The target was the kringle domain of human Factor VII-activating protease: DCYVGDGYSYRGKMNRTVNQHACLYWNSHLLLQENYNMFMEDAETHGIGEHNFCRNPDADEKPWCFIKVTNDKVKWEYCDVSAC

The starting antibody Fv, numbered sequentially along each chain, was: VH: QVQLVQSGAEVKKPGASVKVSCKASGYTFTDSVIHWVRQAPGQGLEWMGRIRPKDGFAKYAPRLQDRVTMTRDTSTSTVYMELSSLRSEDTAVYYCARPDSDDGTIAYWGQGTTVTVSS VL: DVVMTQSPLSLPVTLGQPASISCKSSQSLQLFPARVSLNWFQQRPGQSPRRLIYEISNLDSGVPDRFSGSGSGTDFTLKISRVEAEDVGVYYCMQKFNNLYTFGQGTRLEIK

Structure prediction before any mutation:
Amino acid sequence: DCYVGDGYSYRGKMNRTVNQHACLYWNSHLLLQENYNMFMEDAETHGIGEHNFCRNPDADEKPWCFIKVTNDKVKWEYCDVSAC
Amino acid sequence: QVQLVQSGAEVKKPGASVKVSCKASGYTFTDSVIHWVRQAPGQGLEWMGRIRPKDGFAKYAPRLQDRVTMTRDTSTSTVYMELSSLRSEDTAVYYCARPDSDDGTIAYWGQGTTVTVSS
Amino acid sequence: DVVMTQSPLSLPVTLGQPASISCKSSQSLQLFPARVSLNWFQQRPGQSPRRLIYEISNLDSGVPDRFSGSGSGTDFTLKISRVEAEDVGVYYCMQKFNNLYTFGQGTRLEIK
């Protein structure tokens, strides 16, 4: 399980960050105020749906996901997936 | 310790190209992207883009994407930034920089390379 | 395009006095956007930039605690509680948003 390029096209099932934190689901209520979630325009085109898999919808350097910090706060981290 | 050592100063004429090198040491070269940032005399910092050394994948600032090319040579642990169609406003100090591995924010900087574009 | 506007552009300060530098983003931050990162850099005369603060308020390793960062929305501030001679230089804010990096135009801090 690896990504090509920056991982914009990554559609694998990695769901943990490099720090071993579990990724939030893209339809989590915690993400409703974020720029990236299941309800964003063209979510499916970016590989975003009802799952917690790492994605790269904004073409950062590698796939990432949101993680929960508190019941009302999230952050993001790069995922534990390697370039091919 | 992380070190980024850049090539020496360059003087160029308008319309020419310049290629600046950045040799990395003190870490595994393929583990981190390298950014390029420039600073015109008396002006602020401008992000130019980044390159991933592992496969050469690069992303450029929109204002520069038609004139900038970034490449690397993994055998020498060196990245390159080439800027074409030079103009007088491209006169600047050009820095390579590496992010902190933990937060992805630019943290380690090269010493800078002065590029002067004059007729 | 995101524009980061700093004020003042020139900041003469008496040794031992506080200093405050403002950075304003042209892009309004949406409520709770975790993907937006605001950072501060210092560039001493003749040197490369140095990171001071990441993610609005976290001091980088080795940065004296007289430096602090704060802010939200579009307005961010770097403060130096007591300016020392070694603080002379230019200070930049930087925003990472949607994978683009944008610096403010810089604030030159000088000892009066």

All structures and outcomes here are model predictions, and none was tested experimentally.

The first candidate, heavy Arg52→Asn, was a probable improvement in predicted binding. The arginine had hydrogen-bonded to the backbone of target Gly5 and Glu61, whereas the asparagine only grazed target Tyr3, Gly5 and Ala83. These contacts did not explain the gain. The edit was kept.

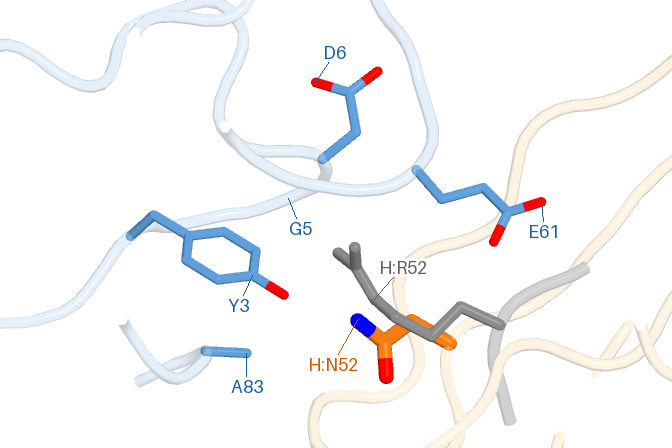
Heavy Arg52→Asn, with the old side chain gray, the new one orange, and target Tyr3, Gly5, Asp6, Glu61 and Ala83 blue. Dashes in these pictures mark polar contacts in a single prediction; the text follows the consensus of the predictions, so the two can differ.

With light Arg35→Leu + light Asn99→Gly, the best design so far remained the better predicted binder. Leucine lay against target Tyr36, Asp58 and Trp64 but could not replace the arginine's salt bridges to target Asp58 and Asp60. Glycine gave up a hydrogen bond to the backbone of target Ala59. Either loss could have contributed.

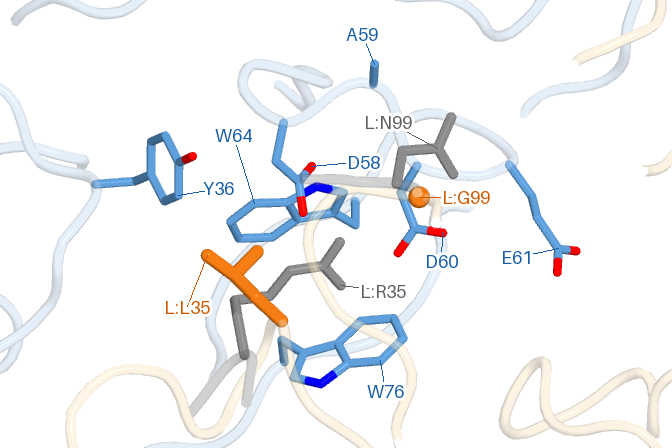
Light Arg35→Leu + light Asn99→Gly near target Tyr36, Asp58, Ala59, Asp60 and Trp64.

Under light Phe32→Ile, predicted affinity rose, and the edit was carried forward. The phenylalanine had only brushed target Glu34 and the isoleucine made no lasting contact, so the interface offered no clear reason.

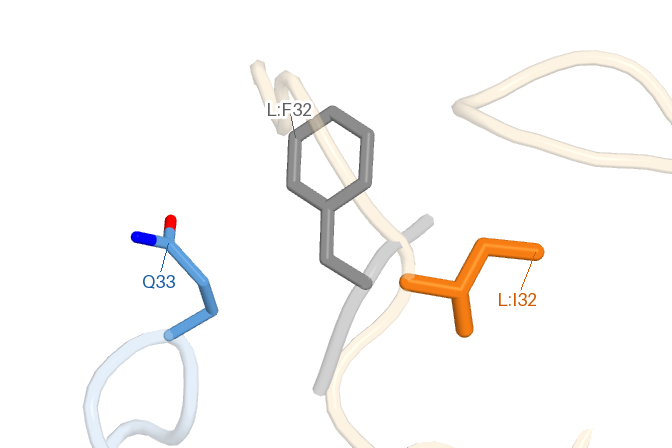
Light Phe32→Ile beside target Gln33.

The model suggested that light Pro33→Leu + light Asn99→Ile hindered recognition. Packing at light position 33 moved from target Asn35 to Glu34. The nonpolar isoleucine still met target Asp60 but lost the hydrogen bond to Ala59. The antibody also shifted on the target, leaving the cause uncertain.

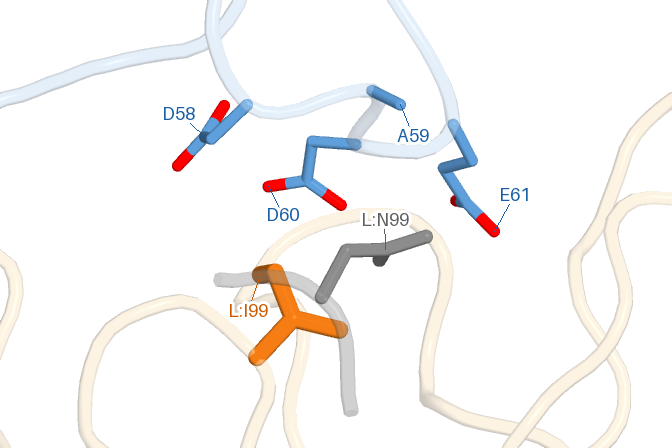
Light Asn99→Ile with target Asp58 through Glu61.

Heavy Arg50→Asn + heavy Pro99→Lys was a probable impairment in the model. The arginine had formed a salt bridge with target Asp6, hydrogen-bonded to the Ala59 backbone and rested on Glu61. In a shifted pose, the shorter asparagine barely reached target Glu61, and the lysine made only glancing contact. Losing the arginine was a plausible cause, though it was not isolated.

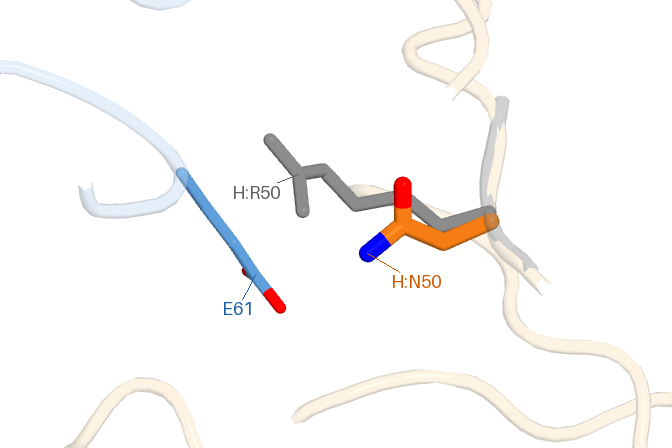
Heavy Arg50→Asn near target Glu61, with the old binder overlaid on the new pose.

With light Asn99→Gly alone, the best design so far was outperformed in predicted binding, and the edit stayed. The hydrogen bond to target Ala59 went, but light Ile32 settled against target Tyr36 and Asp58, and the light Leu31 backbone bonded to target Asn35. Removing the side chain may have let the neighbouring loop fit better. This also pointed to light Arg35→Leu as the liability in the earlier pair.

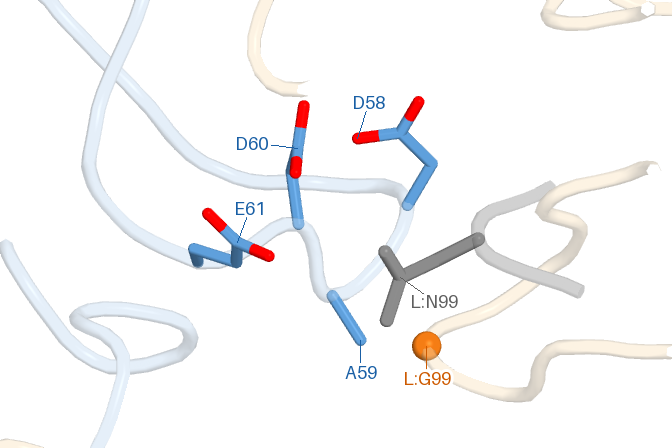
Light Asn99→Gly beside target Asp58 through Glu61.

Under heavy Asp103→Tyr + light Ala34→His + light Arg35→Asn, computed affinity fell sharply. The tyrosine leaned on target Trp76, and the histidine hydrogen-bonded to target Asp58, Asp60 and Trp64. The asparagine also bonded to target Asp60, but the arginine's salt bridges were gone. The new contacts apparently could not replace that charge pairing, although the edits could not be judged separately.

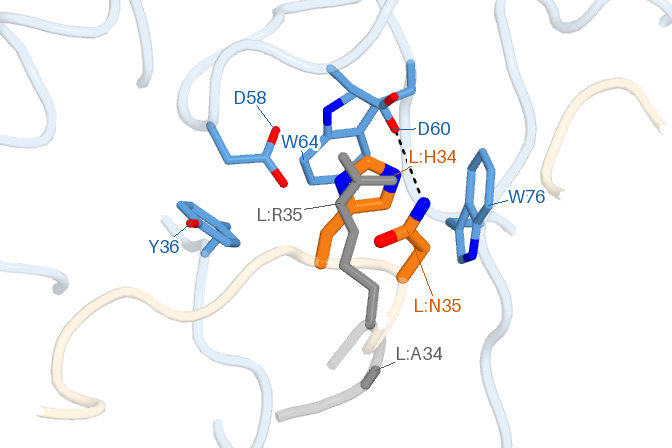
Light Ala34→His + light Arg35→Asn among target Tyr36, Asp58, Asp60, Trp64 and Trp76, with the old binder overlaid on the new pose.

The model indicated that light Arg35→Gln greatly hindered recognition. Glutamine still touched target Asp58 and Trp76 and hydrogen-bonded to Asp60, but lost the salt bridges and the contact with target Trp64. Arginine's flat, charged tip can pair with carboxylates while lying against aromatic rings, and this single edit suggested that a neutral amide was a poor substitute.

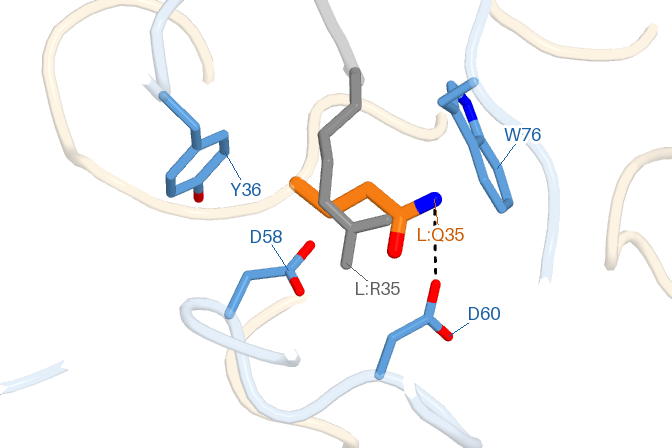
Light Arg35→Gln with target Tyr36, Asp58, Asp60 and Trp76, the old binder superimposed on the new pose.

Heavy Val33→Phe + heavy Ser101→Ile + light Pro33→Arg was a probable slight improvement in modelled binding, and all three were retained. The phenylalanine kept valine's contact with target Glu61 and extended to Asp6, while heavy Arg50 gained a salt bridge to target Glu61. The isoleucine and the new arginine only skimmed the target. Fuller packing by the ring may have helped, but no edit could be credited alone.

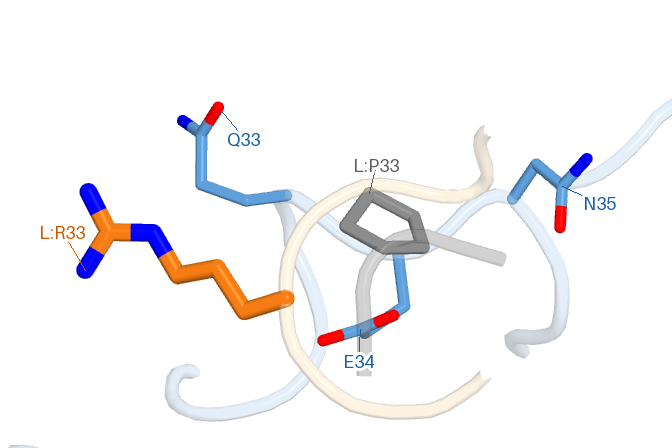
Light Pro33→Arg beside target Gln33, Glu34 and Asn35.

After light Arg35→Phe, the best design so far was still expected to bind better. The ring found no stable contact, forfeiting both the salt bridges and the packing against target Trp64 and Trp76. Aromatic character alone did not seem to suit this acidic site.

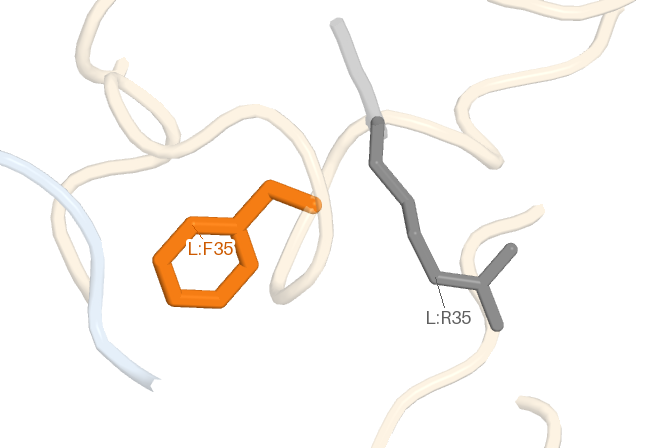
Light Arg35→Phe, with the old binder overlaid on the new pose and no target residue near enough to draw.

Under heavy Phe57→Met, predicted affinity slipped slightly. The ring had covered target Gly5 and Asp6, while methionine covered only Gly5. A broad, rigid face probably fitted this stretch of loop a little better than a flexible chain.

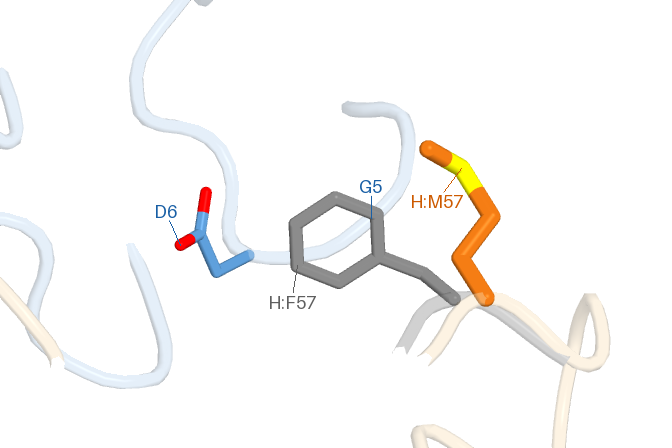
Heavy Phe57→Met with target Gly5 and Asp6.

The model suggested that heavy His35→Asn weakened recognition. Histidine had hydrogen-bonded to target Glu61, and asparagine seemed too short to do so. Heavy Arg50 also lost its bonds to target Asp6 and Ala59, so the histidine may have helped hold the surrounding contacts in place.

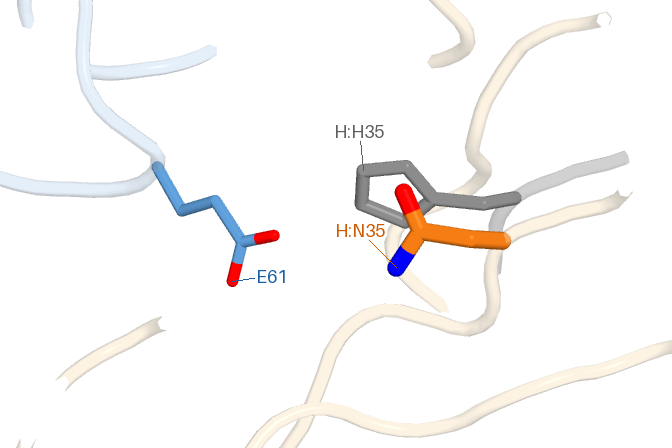
Heavy His35→Asn beside target Glu61.

Heavy Phe33→Tyr was a probable impairment of predicted binding. Tyrosine added a hydrogen bond to the backbone of target Glu61 but no longer lay against Asp6, and heavy Arg50 lost its salt bridge to target Glu61. Accommodating the hydroxyl appeared to cost more than its bond returned.

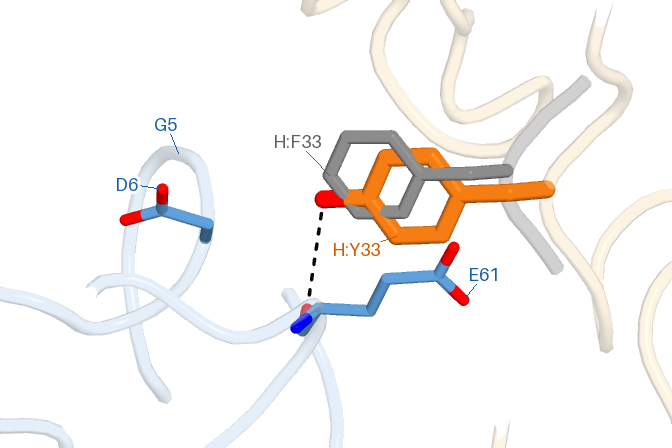
Heavy Phe33→Tyr with target Gly5, Asp6 and Glu61.

With heavy Pro99→Ile + light Asn98→Gln, the best design so far was narrowly outperformed in the model, and both edits were adopted. The old residues had scarcely reached the target. Isoleucine now packed against target Glu61 and Tyr78, glutamine met target Asp58, and light Lys96 regained a hydrogen bond to target Tyr78. Extra reach at either position could have accounted for the gain.

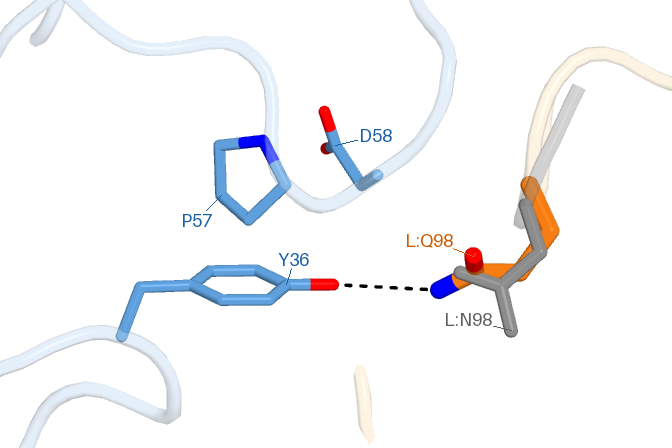
Light Asn98→Gln near target Tyr36, Pro57 and Asp58.

Under light Gln30→Asp + light Leu31→Gly, computed affinity hardly moved, and the pair was not kept. Neither old residue had engaged the target much. The aspartate's backbone bonded to target Asn35, while a backbone hydrogen bond to target Glu34 passed from light Ala34 to light Ile32, apparently an even trade.

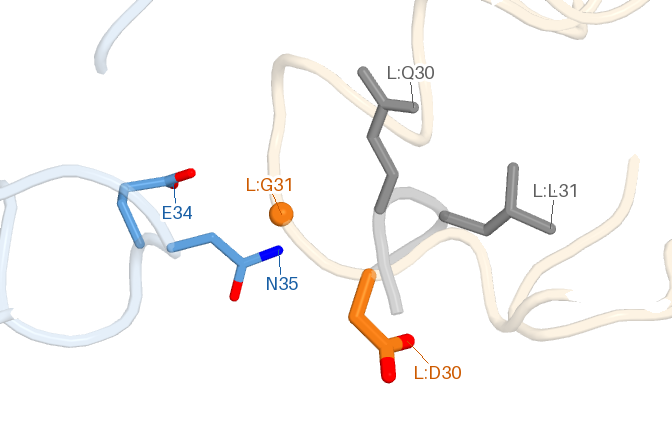
Light Gln30→Asp + light Leu31→Gly near target Glu34 and Asn35, with the old binder overlaid on the new pose.

The model suggested that light Arg33→Phe left recognition about the same, so arginine stayed. Phenylalanine preserved the packing against target Gln33 without the hydrogen bond to its backbone, implying that neither that bond nor the charge was essential.

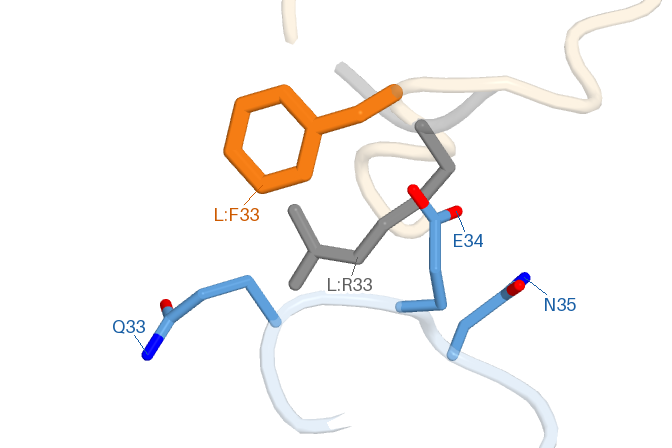
Light Arg33→Phe with target Gln33, Glu34 and Asn35.

Heavy Phe33→Tyr, repeated on the updated design, was again a predicted impairment. It made the same exchange of packing against target Asp6 for a bond to the Glu61 backbone. This time heavy Arg50 lost its bonds to target Asp6 and Ala59, supporting the idea that the hydroxyl unsettled its neighbours.

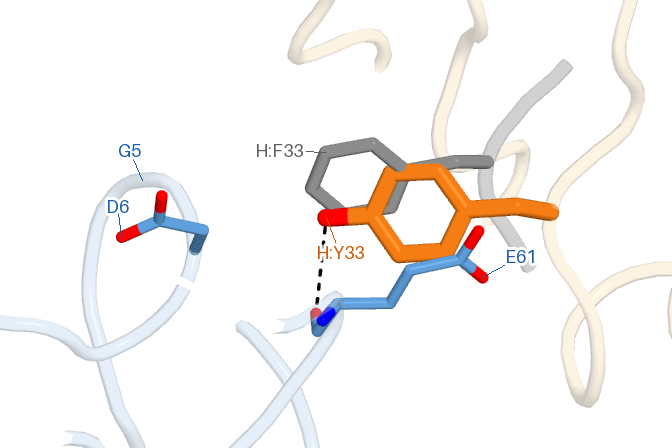
Heavy Phe33→Tyr beside target Gly5, Asp6 and Glu61.

With heavy Lys54→Glu, the best design so far was roughly matched in predicted binding and remained in place. Both residues touched target Ala83 and hydrogen-bonded to its backbone. Although nearby contacts rearranged, the sign of the charge seemed to matter little here.

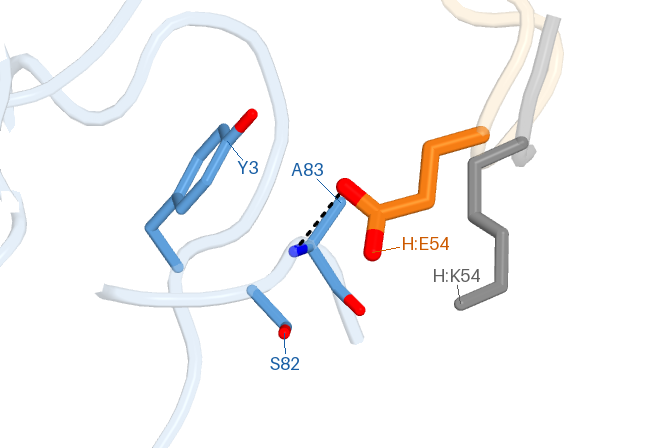
Heavy Lys54→Glu near target Tyr3, Ser82 and Ala83, the old binder superimposed on the new pose.

Under heavy Arg50→Phe + light Lys96→His, predicted affinity dropped steeply. The edits removed the salt-bridge partners of target Asp6 and Asp60, which had also hydrogen-bonded to target Ala59 and Tyr78. The model could not place this candidate reliably, so its new contacts were unknown and lost charge pairing was only a likely explanation.

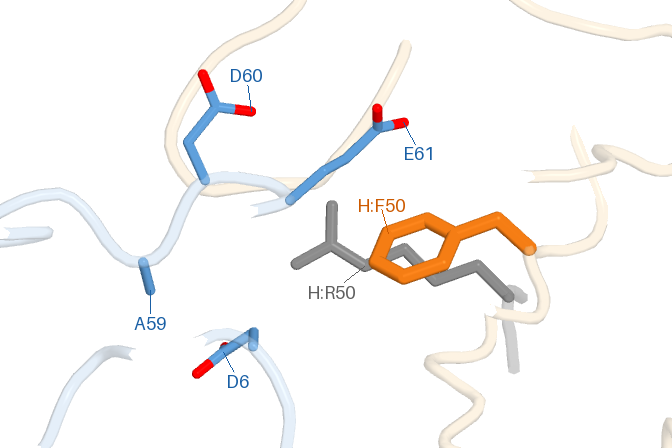
Heavy Arg50→Phe with target Asp6, Ala59, Asp60 and Glu61.

The best design overall carried heavy Val33→Phe + Arg52→Asn + Pro99→Ile + Ser101→Ile and light Phe32→Ile + Pro33→Arg + Asn98→Gln + Asn99→Gly. It had a confidently modelled interface and was predicted to bind far better than the starting antibody. Its sequence was: VH: QVQLVQSGAEVKKPGASVKVSCKASGYTFTDSFIHWVRQAPGQGLEWMGRINPKDGFAKYAPRLQDRVTMTRDTSTSTVYMELSSLRSEDTAVYYCARIDIDDGTIAYWGQGTTVTVSS VL: DVVMTQSPLSLPVTLGQPASISCKSSQSLQLIRARVSLNWFQQRPGQSPRRLIYEISNLDSGVPDRFSGSGSGTDFTLKISRVEAEDVGVYYCMQKFQGLYTFGQGTRLEIK

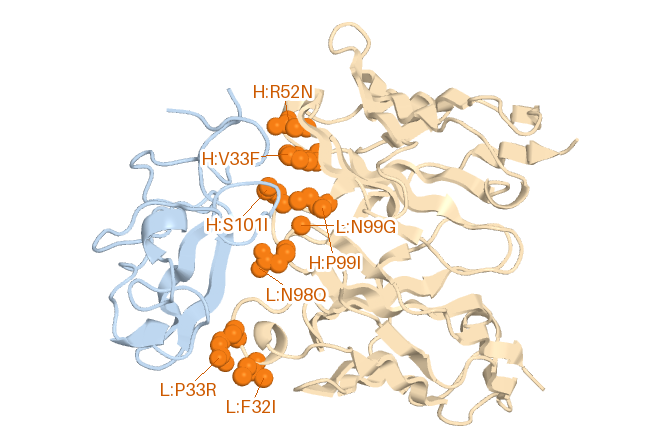
The final complex, with the target pale blue, the binder pale orange and the side chains that differ from the start as orange spheres.

The predictions favored positive charges placed against the target's acidic loops. The clearest case was light Arg35, which paired with target Asp58 and Asp60 while lying against Trp64 and Trp76. Heavy Arg50 at target Asp6 and light Lys96 at target Asp60 also appeared important, though they were only changed alongside other edits. Around these, the model preferred heavy His35 as a hydrogen-bond partner for target Glu61, and phenylalanines at heavy positions 33 and 57 to cover target Gly5, Asp6 and Glu61.

Smaller residues were favored at heavy 52 (Asn), light 32 (Ile) and light 99 (Gly), even at the cost of direct contact, and heavy Ile99 with light Gln98 added a little. Heavy 54 and light 30, 31 and 33 tolerated some change. The predictions argued against neutral replacements for light Arg35, shortening heavy His35 and adding a hydroxyl to heavy Phe33. New hydrogen bonds generally did not make up for disturbing the charged core of the interface.